# Heavy- and light-chain substitutions in an antibody Fv against a RelE/ParE family protein

The target was a plasmid stabilization system protein of the RelE/ParE family, from Bacillota. The site was mostly helical, with a short stretch of strand alongside, and it offered both acidic and hydrophobic side chains.

Target sequence: MESKWGYQLTQKADADLDDIVGYIAVELANPKAAPDFVDKLQGAIEEARSFPESGSLVVNEFVPNTEIRKKLVGNYIMYYLPDFDEKMIFVLRIIYGRRNMDEILRQLNV

Starting antibody Fv: VH: QVQLVQSGAEVKKPGSSVKVSCKASGYDFRVHSIHWVRQAPGQGLEWMGIIGVLGGRLYYNQRFKGRVTITADESTSTAYMELSSLRSEDTAVYYCARGLAWSYYIDYWGQGTLVTVSS VL: DIVMTQTPLSLSVTPGQPASISCRSSQSLLDDNGNTYLHWYLQKPGQSPQLLIYKASNRFSGVPDRFSGSGSGTDFTLKISRVEAEDVGVYYCMQSLEKPHTFGQGTKLEIK

Structure prediction before any mutation:
Amino acid sequence: MESKWGYQLTQKADADLDDIVGYIAVELANPKAAPDFVDKLQGAIEEARSFPESGSLVVNEFVPNTEIRKKLVGNYIMYYLPDFDEKMIFVLRIIYGRRNMDEILRQLNV
Amino acid sequence: QVQLVQSGAEVKKPGSSVKVSCKASGYDFRVHSIHWVRQAPGQGLEWMGIIGVLGGRLYYNQRFKGRVTITADESTSTAYMELSSLRSEDTAVYYCARGLAWSYYIDYWGQGTLVTVSS
Amino acid sequence: DIVMTQTPLSLSVTPGQPASISCRSSQSLLDDNGNTYLHWYLQKPGQSPQLLIYKASNRFSGVPDRFSGSGSGTDFTLKISRVEAEDVGVYYCMQSLEKPHTFGQGTKLEIK
């Protein structure tokens, strides 16, 4: 890959990021862990920008678009959609990994 | 100690531009946003825009019609706000302020930078 | 844009007496996760604003306990149980639910 793709967070992904950073830094009072999470998320995004298909495909009876991929970010999962026409990575959600994946994926499609 | 230290006061002519700097210290610059808020003399607070976590994600208040440019340099922990095509009604104190995250709240404010626009 | 309306716009209080400031938003400030994105700031004369209350009712670090916030949905109140001379300034509510973030017009508090 000679050039990295663009990327963008959806409004829901922006809200997810805010909740995660606010939770770690304020509610857990763990200001060192918030930078660690941001570093890991940035790394996952950079990898997807260089290798758009590097994340695992999300295969589920509730997902109408099989192009959605996921990457681990610590205890969270980044769900993203590579757009090959625009050469863009769309970060759709960032969800704590113990949550019900079927419920979350239905929210992506509603 | 969270600190936001802004560049000094400026006097500008109409039609020119101003660029205000905001140097942050005492926290990890990457995990917080920087908001820009202005206050005209004797007036209330007006939110101008935000630069946030992850690669300088941006939102501009449309009331400024593309005249505002917000940037950041993570290596120096410094944010910048540039306002172009200055008018006399842009005379105000300009604040940078730290946001806890993208949408939470502003907790710490810079000292403010007076920009006076006069002919 | 979410419109924030403060009342009163000005208030003159005898030291030791209570004060109450209202803020109304043009739409609910509650998100899907149960957070309320309403915050209160004080700007003392000649100073930058400072955070008093975040998420409607939480006092920020170092804020005296005579300050309290309440309300939900669209109607919010900041109360000062006993006004002191140092409380003089302009109080602002702000919503951070949506961009652009918006402030109320301010309430100037003075000592009689």

All structures and contacts here came from modeling, and each verdict on binding was a prediction drawn from the modeled interface, with nothing measured. Residues are numbered sequentially along each chain, and the antibody's are marked heavy or light.

At the start, heavy CDR-H1 lay against target Pro35, Val38 and Asp39. CDR-H2 reached a largely hydrophobic patch around target Leu17 and Leu41, CDR-H3 gathered around target Asp18, and light CDR-L1 faced target Asp19. Each mutant was made from the best design so far, called the template, and compared with it.

## Heavy R30N and heavy L54Y

The first mutant combined R30N in CDR-H1 with L54Y in CDR-H2. Heavy Arg30 had formed a salt bridge with target Asp39. Heavy Leu54 had packed against target Leu17, Leu41 and Gln42 and made a backbone hydrogen bond to Tyr7.

Predicted binding was reduced, and the template was kept. The mutant could not be placed reliably on the target, so its contacts were unknown. Asparagine lacks arginine's charge and tyrosine is bulkier than leucine, so either substitution could have contributed.

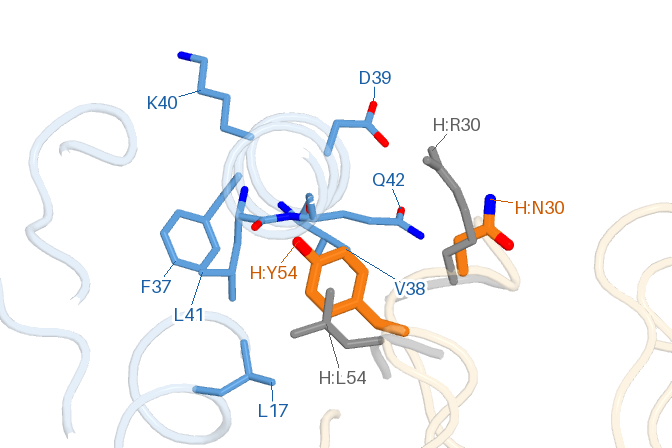
Heavy R30N and L54Y are overlaid on the template's pose, with old side chains in gray, new ones in orange, and target residues including Leu17, Asp39, Leu41 and Gln42 in blue. Dashes in these pictures mark polar contacts in a single prediction; the text counts only contacts that most of the models share.

## Heavy L54Y

This mutant carried L54Y alone, replacing the heavy-chain leucine that lay against target Leu17, Leu41 and Gln42.

The substitution was predicted to be harmful and was dropped. Again no dependable pose emerged, even with heavy Arg30 in place. A long, flat ring tipped with a hydroxyl probably fitted poorly in a space that accommodated a branched aliphatic side chain.

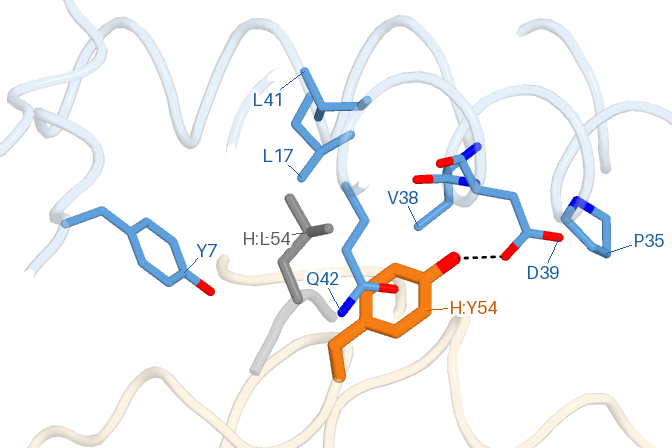
Heavy L54Y is shown among target Tyr7, Leu17, Val38, Leu41 and Gln42.

## Light N33R

In CDR-L1, light Asn33 had made a hydrogen bond to target Asp19. N33R put a longer, positively charged side chain there.

Predicted binding was essentially unchanged, so the template kept its asparagine. The arginine formed a salt bridge with target Asp19 but also came near the positive charge of target Arg93, and the two effects may have canceled. CDR-H2 contacts shifted too. Heavy Leu54 took over from Val53 against target Val38 and lost target Leu41, while heavy Gly55 gained a backbone hydrogen bond to target Tyr7.

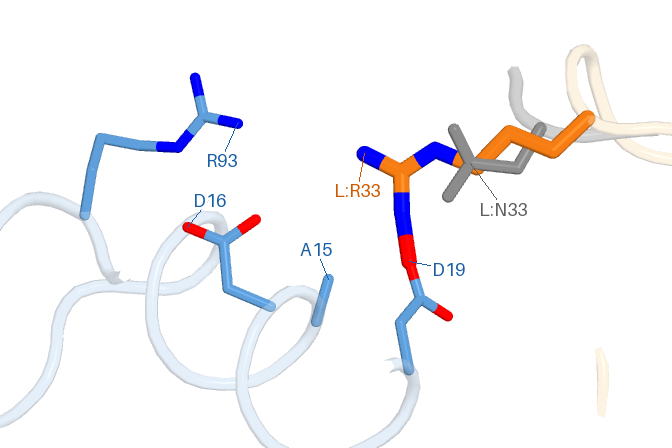
Light N33R is shown with target Ala15, Asp16, Asp19 and Arg93.

## Heavy A101S

Heavy Ala101 in CDR-H3 had rested against target Asp18 and Val21. A101S added a hydroxyl to its small side chain.

The change was computed to be unfavorable, and alanine stayed. Modeling gave no trustworthy arrangement of the complex. One plausible reason is that a hydroxyl pressed against a valine gives up water without gaining a hydrogen-bond partner.

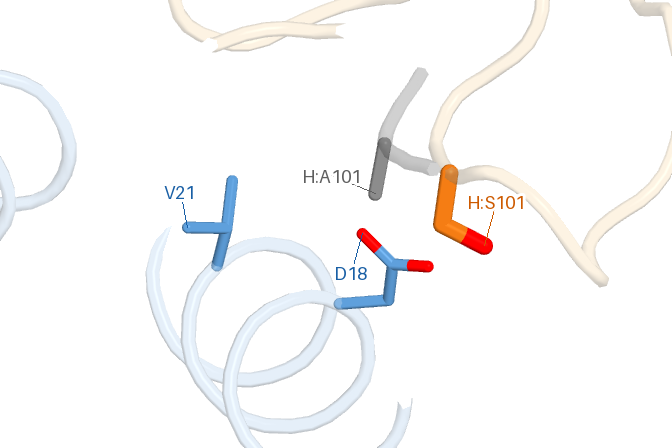
Heavy A101S is shown beside target Asp18 and Val21.

## Heavy W102N and light D31F

This mutant paired W102N in CDR-H3 with D31F in CDR-L1. Heavy Trp102 had leaned on target Asp14 and made a backbone hydrogen bond to Asp18. Light Asp31 had sat near target Asp19, which carried the same negative charge.

Predicted binding was improved, and the double mutant became the template. Heavy Asn102 kept both of the tryptophan's contacts and added a hydrogen bond to target Asp14. Light Phe31 settled against target Gln11, Lys12 and Ala15.

Nearby, heavy Ala101 gained contact with target Leu17 and a backbone hydrogen bond to Asp18, and light Asp32 reached target Lys12. Hydrogen bonds from heavy Ser103 to target Asp18 and from light Asn33 to target Asp19 were lost, as was the contact of heavy Val53 with target Val38. Trading charge repulsion for aromatic packing was a plausible source of the gain, but this mutant alone could not separate the two substitutions.

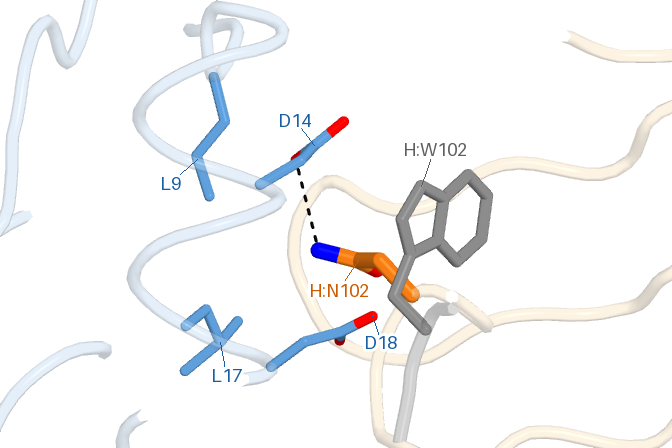
Heavy W102N is shown with target Leu9, Asp14, Leu17 and Asp18.

## Heavy L54N

In the new template, heavy Leu54 touched target Leu41 and Gln42. L54N replaced it with a polar side chain of similar size.

This was predicted to be very harmful, and leucine was retained. No convincing pose was found. Since asparagine adds no bulk, the result suggested that the position needed hydrophobic character as well as a suitable size.

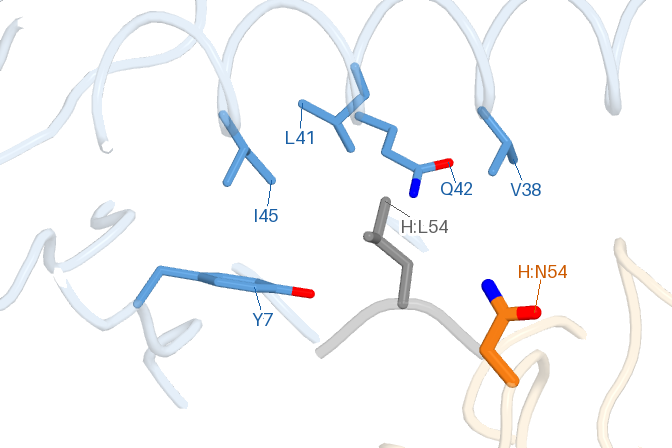
Heavy L54N is overlaid on the template's pose near target Tyr7, Val38, Leu41, Gln42 and Ile45.

## Heavy Y104S

Heavy Tyr104 in CDR-H3 had contacted target Asp18 through both packing and a backbone hydrogen bond. Y104S exchanged its large aromatic side chain for a small polar one.

Computed to be favorable, the substitution was carried forward. Serine made the same contacts as tyrosine, so they did not explain the gain. The ring was apparently dispensable, and removing it may have eased crowding around the loop.

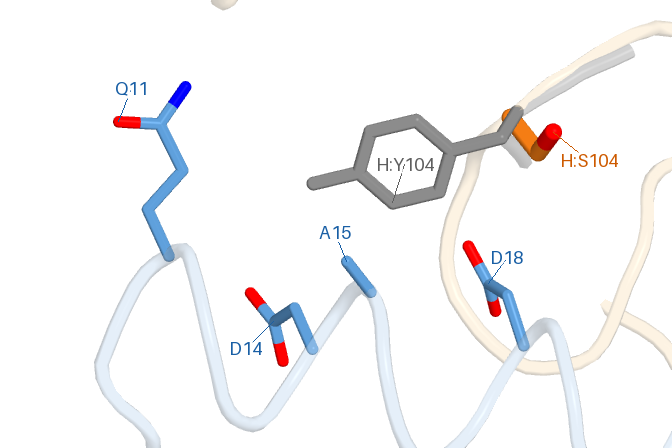
Heavy Y104S is shown with target Gln11, Asp14, Ala15 and Asp18.

## Heavy R30L

R30L placed a hydrophobic side chain where heavy Arg30 had formed its salt bridge with target Asp39.

Predicted binding was sharply reduced, and the template stood. The mutant had no well-defined position on the target. Leucine can neither complement a carboxylate's charge nor donate a side-chain hydrogen bond, so loss of the salt bridge was the likely cause.

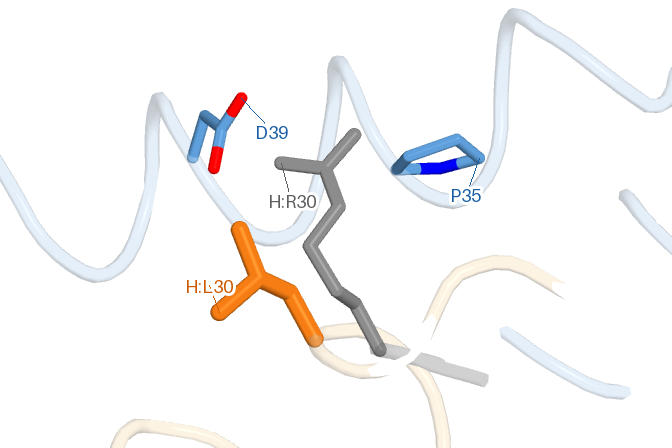
Heavy R30L is shown next to target Pro35 and Asp39.

## Heavy V31F and light F31H

Position 31 changed in both chains, with V31F in CDR-H1 and F31H in CDR-L1. Heavy Val31 had nestled against target Ala34, Pro35 and Val38, while light Phe31 had covered target Gln11, Lys12 and Ala15.

The pair was computed to be strongly unfavorable, and neither substitution was kept. The modeled complex was too uncertain to show new contacts. Phenylalanine may have been too large for the valine's place, or the more polar histidine may have packed less well on the light-chain side. Neither was tested alone.

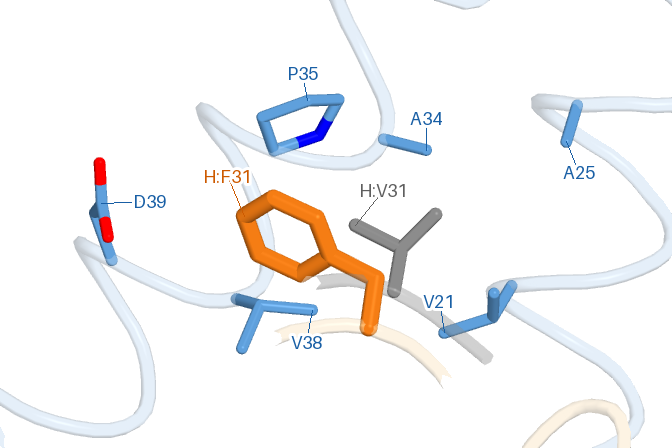
Heavy V31F is shown among target Val21, Ala25, Ala34, Pro35 and Val38.

## Light N35H

Light Asn35 in CDR-L1 had only grazed target Asp19. N35H replaced its amide with an imidazole ring.

The substitution was predicted to be helpful and entered the template. Light His35 made a hydrogen bond to target Asp19. Its slightly longer reach probably brought a donor within range of the carboxylate.

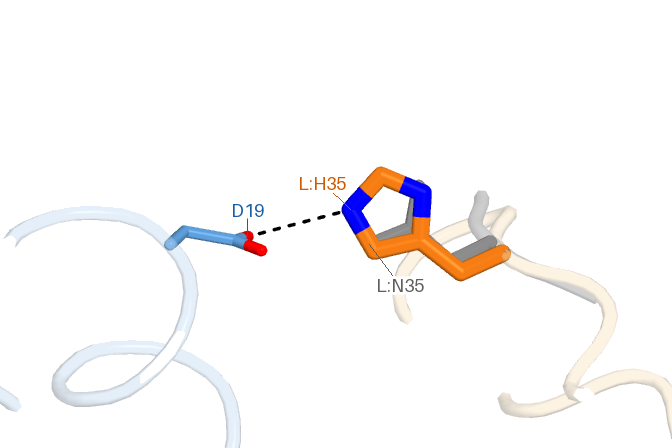
Light N35H is shown with target Asp19.

## Heavy N102W

N102W returned this CDR-H3 position to its starting residue. In the current template, heavy Asn102 lay against target Asp14 and made a backbone hydrogen bond to Asp18, but no longer showed its hydrogen bond to Asp14.

With tryptophan, predicted binding was improved, and this mutant became the template. Heavy Trp102 kept both contacts and hydrogen-bonded to target Asp14. An indole offers a broad surface together with an NH donor, which may have suited this spot. The result also suggested that light D31F had driven the earlier paired gain, although other positions had changed in between.

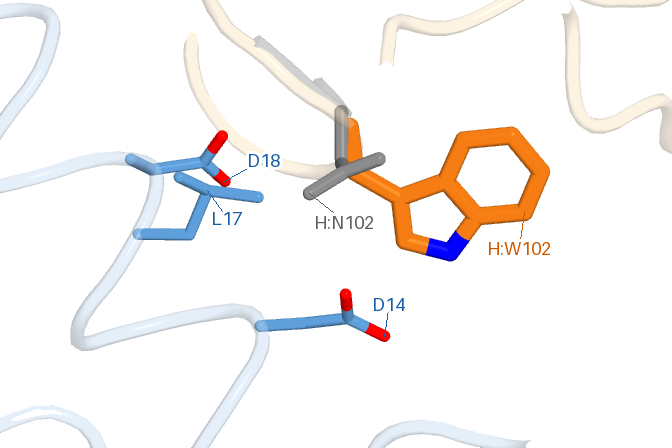
Heavy N102W is shown beside target Asp14, Leu17 and Asp18.

## Heavy L54S

By now heavy Leu54 contacted target Leu9, Leu17, Leu41, Gln42 and Ile45, with a backbone hydrogen bond to Tyr7. L54S made the side chain small and polar.

Predicted binding was greatly reduced, and the mutant was set aside. Serine merely brushed target Gln42, and the other contacts disappeared. It was probably too short and too polar to fill the hydrophobic patch. Together with tyrosine and asparagine, it pointed to a need for a medium-sized nonpolar residue.

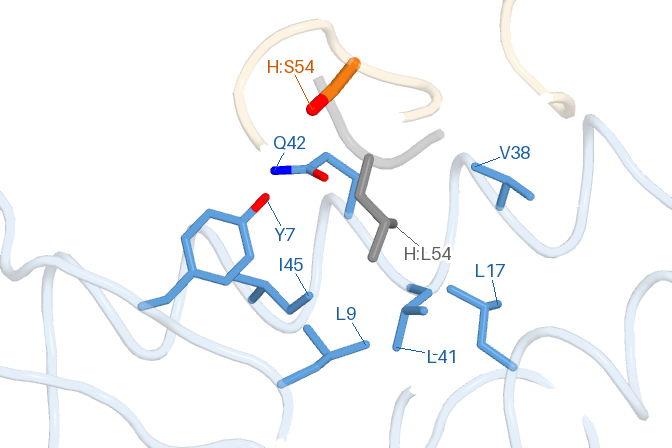
Heavy L54S is shown among target Tyr7, Leu9, Leu17, Leu41, Gln42 and Ile45.

## Light K55D

Light Lys55 in CDR-L2 had paired with target Glu27 at the start, but in this template its salt bridge was with Asp19. K55D reversed its charge.

The reversal was predicted to be harmless but brought no clear gain, so lysine stayed. The aspartate made no lasting contact with the target. The lost bridge may have been worth little, as is common for ion pairs exposed to water.

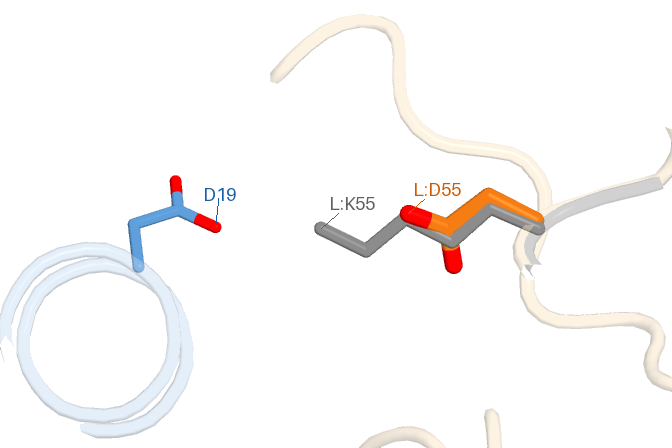
Light K55D is shown with target Asp19.

## Heavy R30H and heavy S104R

This mutant combined R30H in CDR-H1 with S104R in CDR-H3. Heavy Arg30 had held its salt bridge to target Asp39, and heavy Ser104 had sat against target Asp18, with a backbone hydrogen bond to it.

Together they were predicted to be highly harmful, and the template was retained. No reliable pose was obtained. Histidine is shorter than arginine and mostly neutral, so it may have lost the bridge, while arginine at heavy 104 may have crowded the loop despite the acidic surroundings. Their separate effects remained unknown.

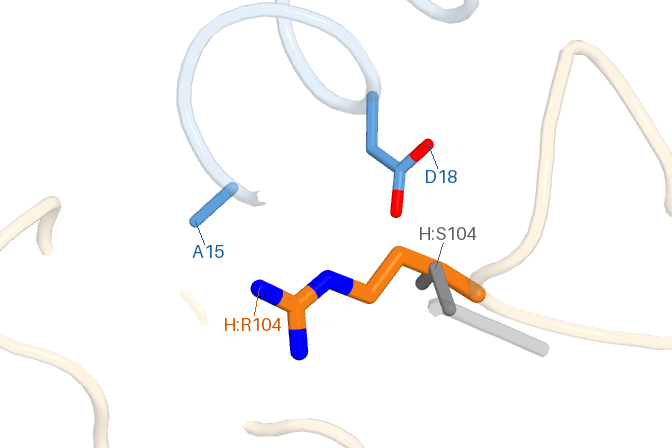
Heavy S104R is shown near target Ala15 and Asp18.

## The resulting design: heavy Y104S, light D31F and light N35H

The best design overall was the template left by heavy N102W. With that tryptophan restored, it differed from the start by heavy Y104S, light D31F and light N35H. Its predicted binding was greatly improved over the starting Fv, and its interface was modeled with confidence.

Final antibody Fv: VH: QVQLVQSGAEVKKPGSSVKVSCKASGYDFRVHSIHWVRQAPGQGLEWMGIIGVLGGRLYYNQRFKGRVTITADESTSTAYMELSSLRSEDTAVYYCARGLAWSSYIDYWGQGTLVTVSS VL: DIVMTQTPLSLSVTPGQPASISCRSSQSLLFDNGHTYLHWYLQKPGQSPQLLIYKASNRFSGVPDRFSGSGSGTDFTLKISRVEAEDVGVYYCMQSLEKPHTFGQGTKLEIK

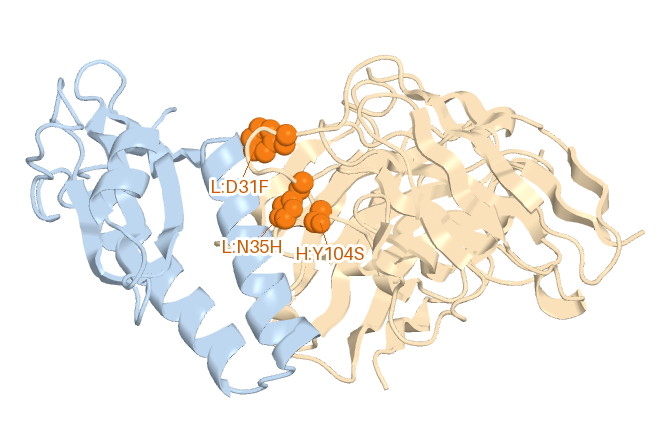
The whole final complex is shown with the target in pale blue, the antibody in pale orange, and the side chains from heavy Y104S, light D31F and light N35H as orange spheres.

## What the predictions favored against this target

On the heavy chain, the predictions favored leucine at position 54, set against target Leu9, Leu17, Leu41 and Ile45, and arginine at 30, paired with target Asp39. In CDR-H3, backbone hydrogen bonds from heavy residues 101 to 104 converged on target Asp18. That loop did best with a small nonpolar alanine at 101, tryptophan at 102 and a small serine at 104. Heavy Arg57 formed a salt bridge with target Asp14 but was never varied.

On the light chain, the predictions favored phenylalanine at 31 against the target helix, although that evidence came from paired substitutions, and histidine at 35 as a hydrogen-bond partner for target Asp19. Salt bridges to Asp19 seemed to matter little, since adding one at light 33 or removing one at light 55 left predicted binding about the same.

The predictions argued against polar or bulky aromatic replacements at heavy 54, loss of the positive charge at heavy 30 and a hydroxyl at heavy 101. More tentatively, they also disfavored an acid at light 31 and large side chains at heavy 31 and 104.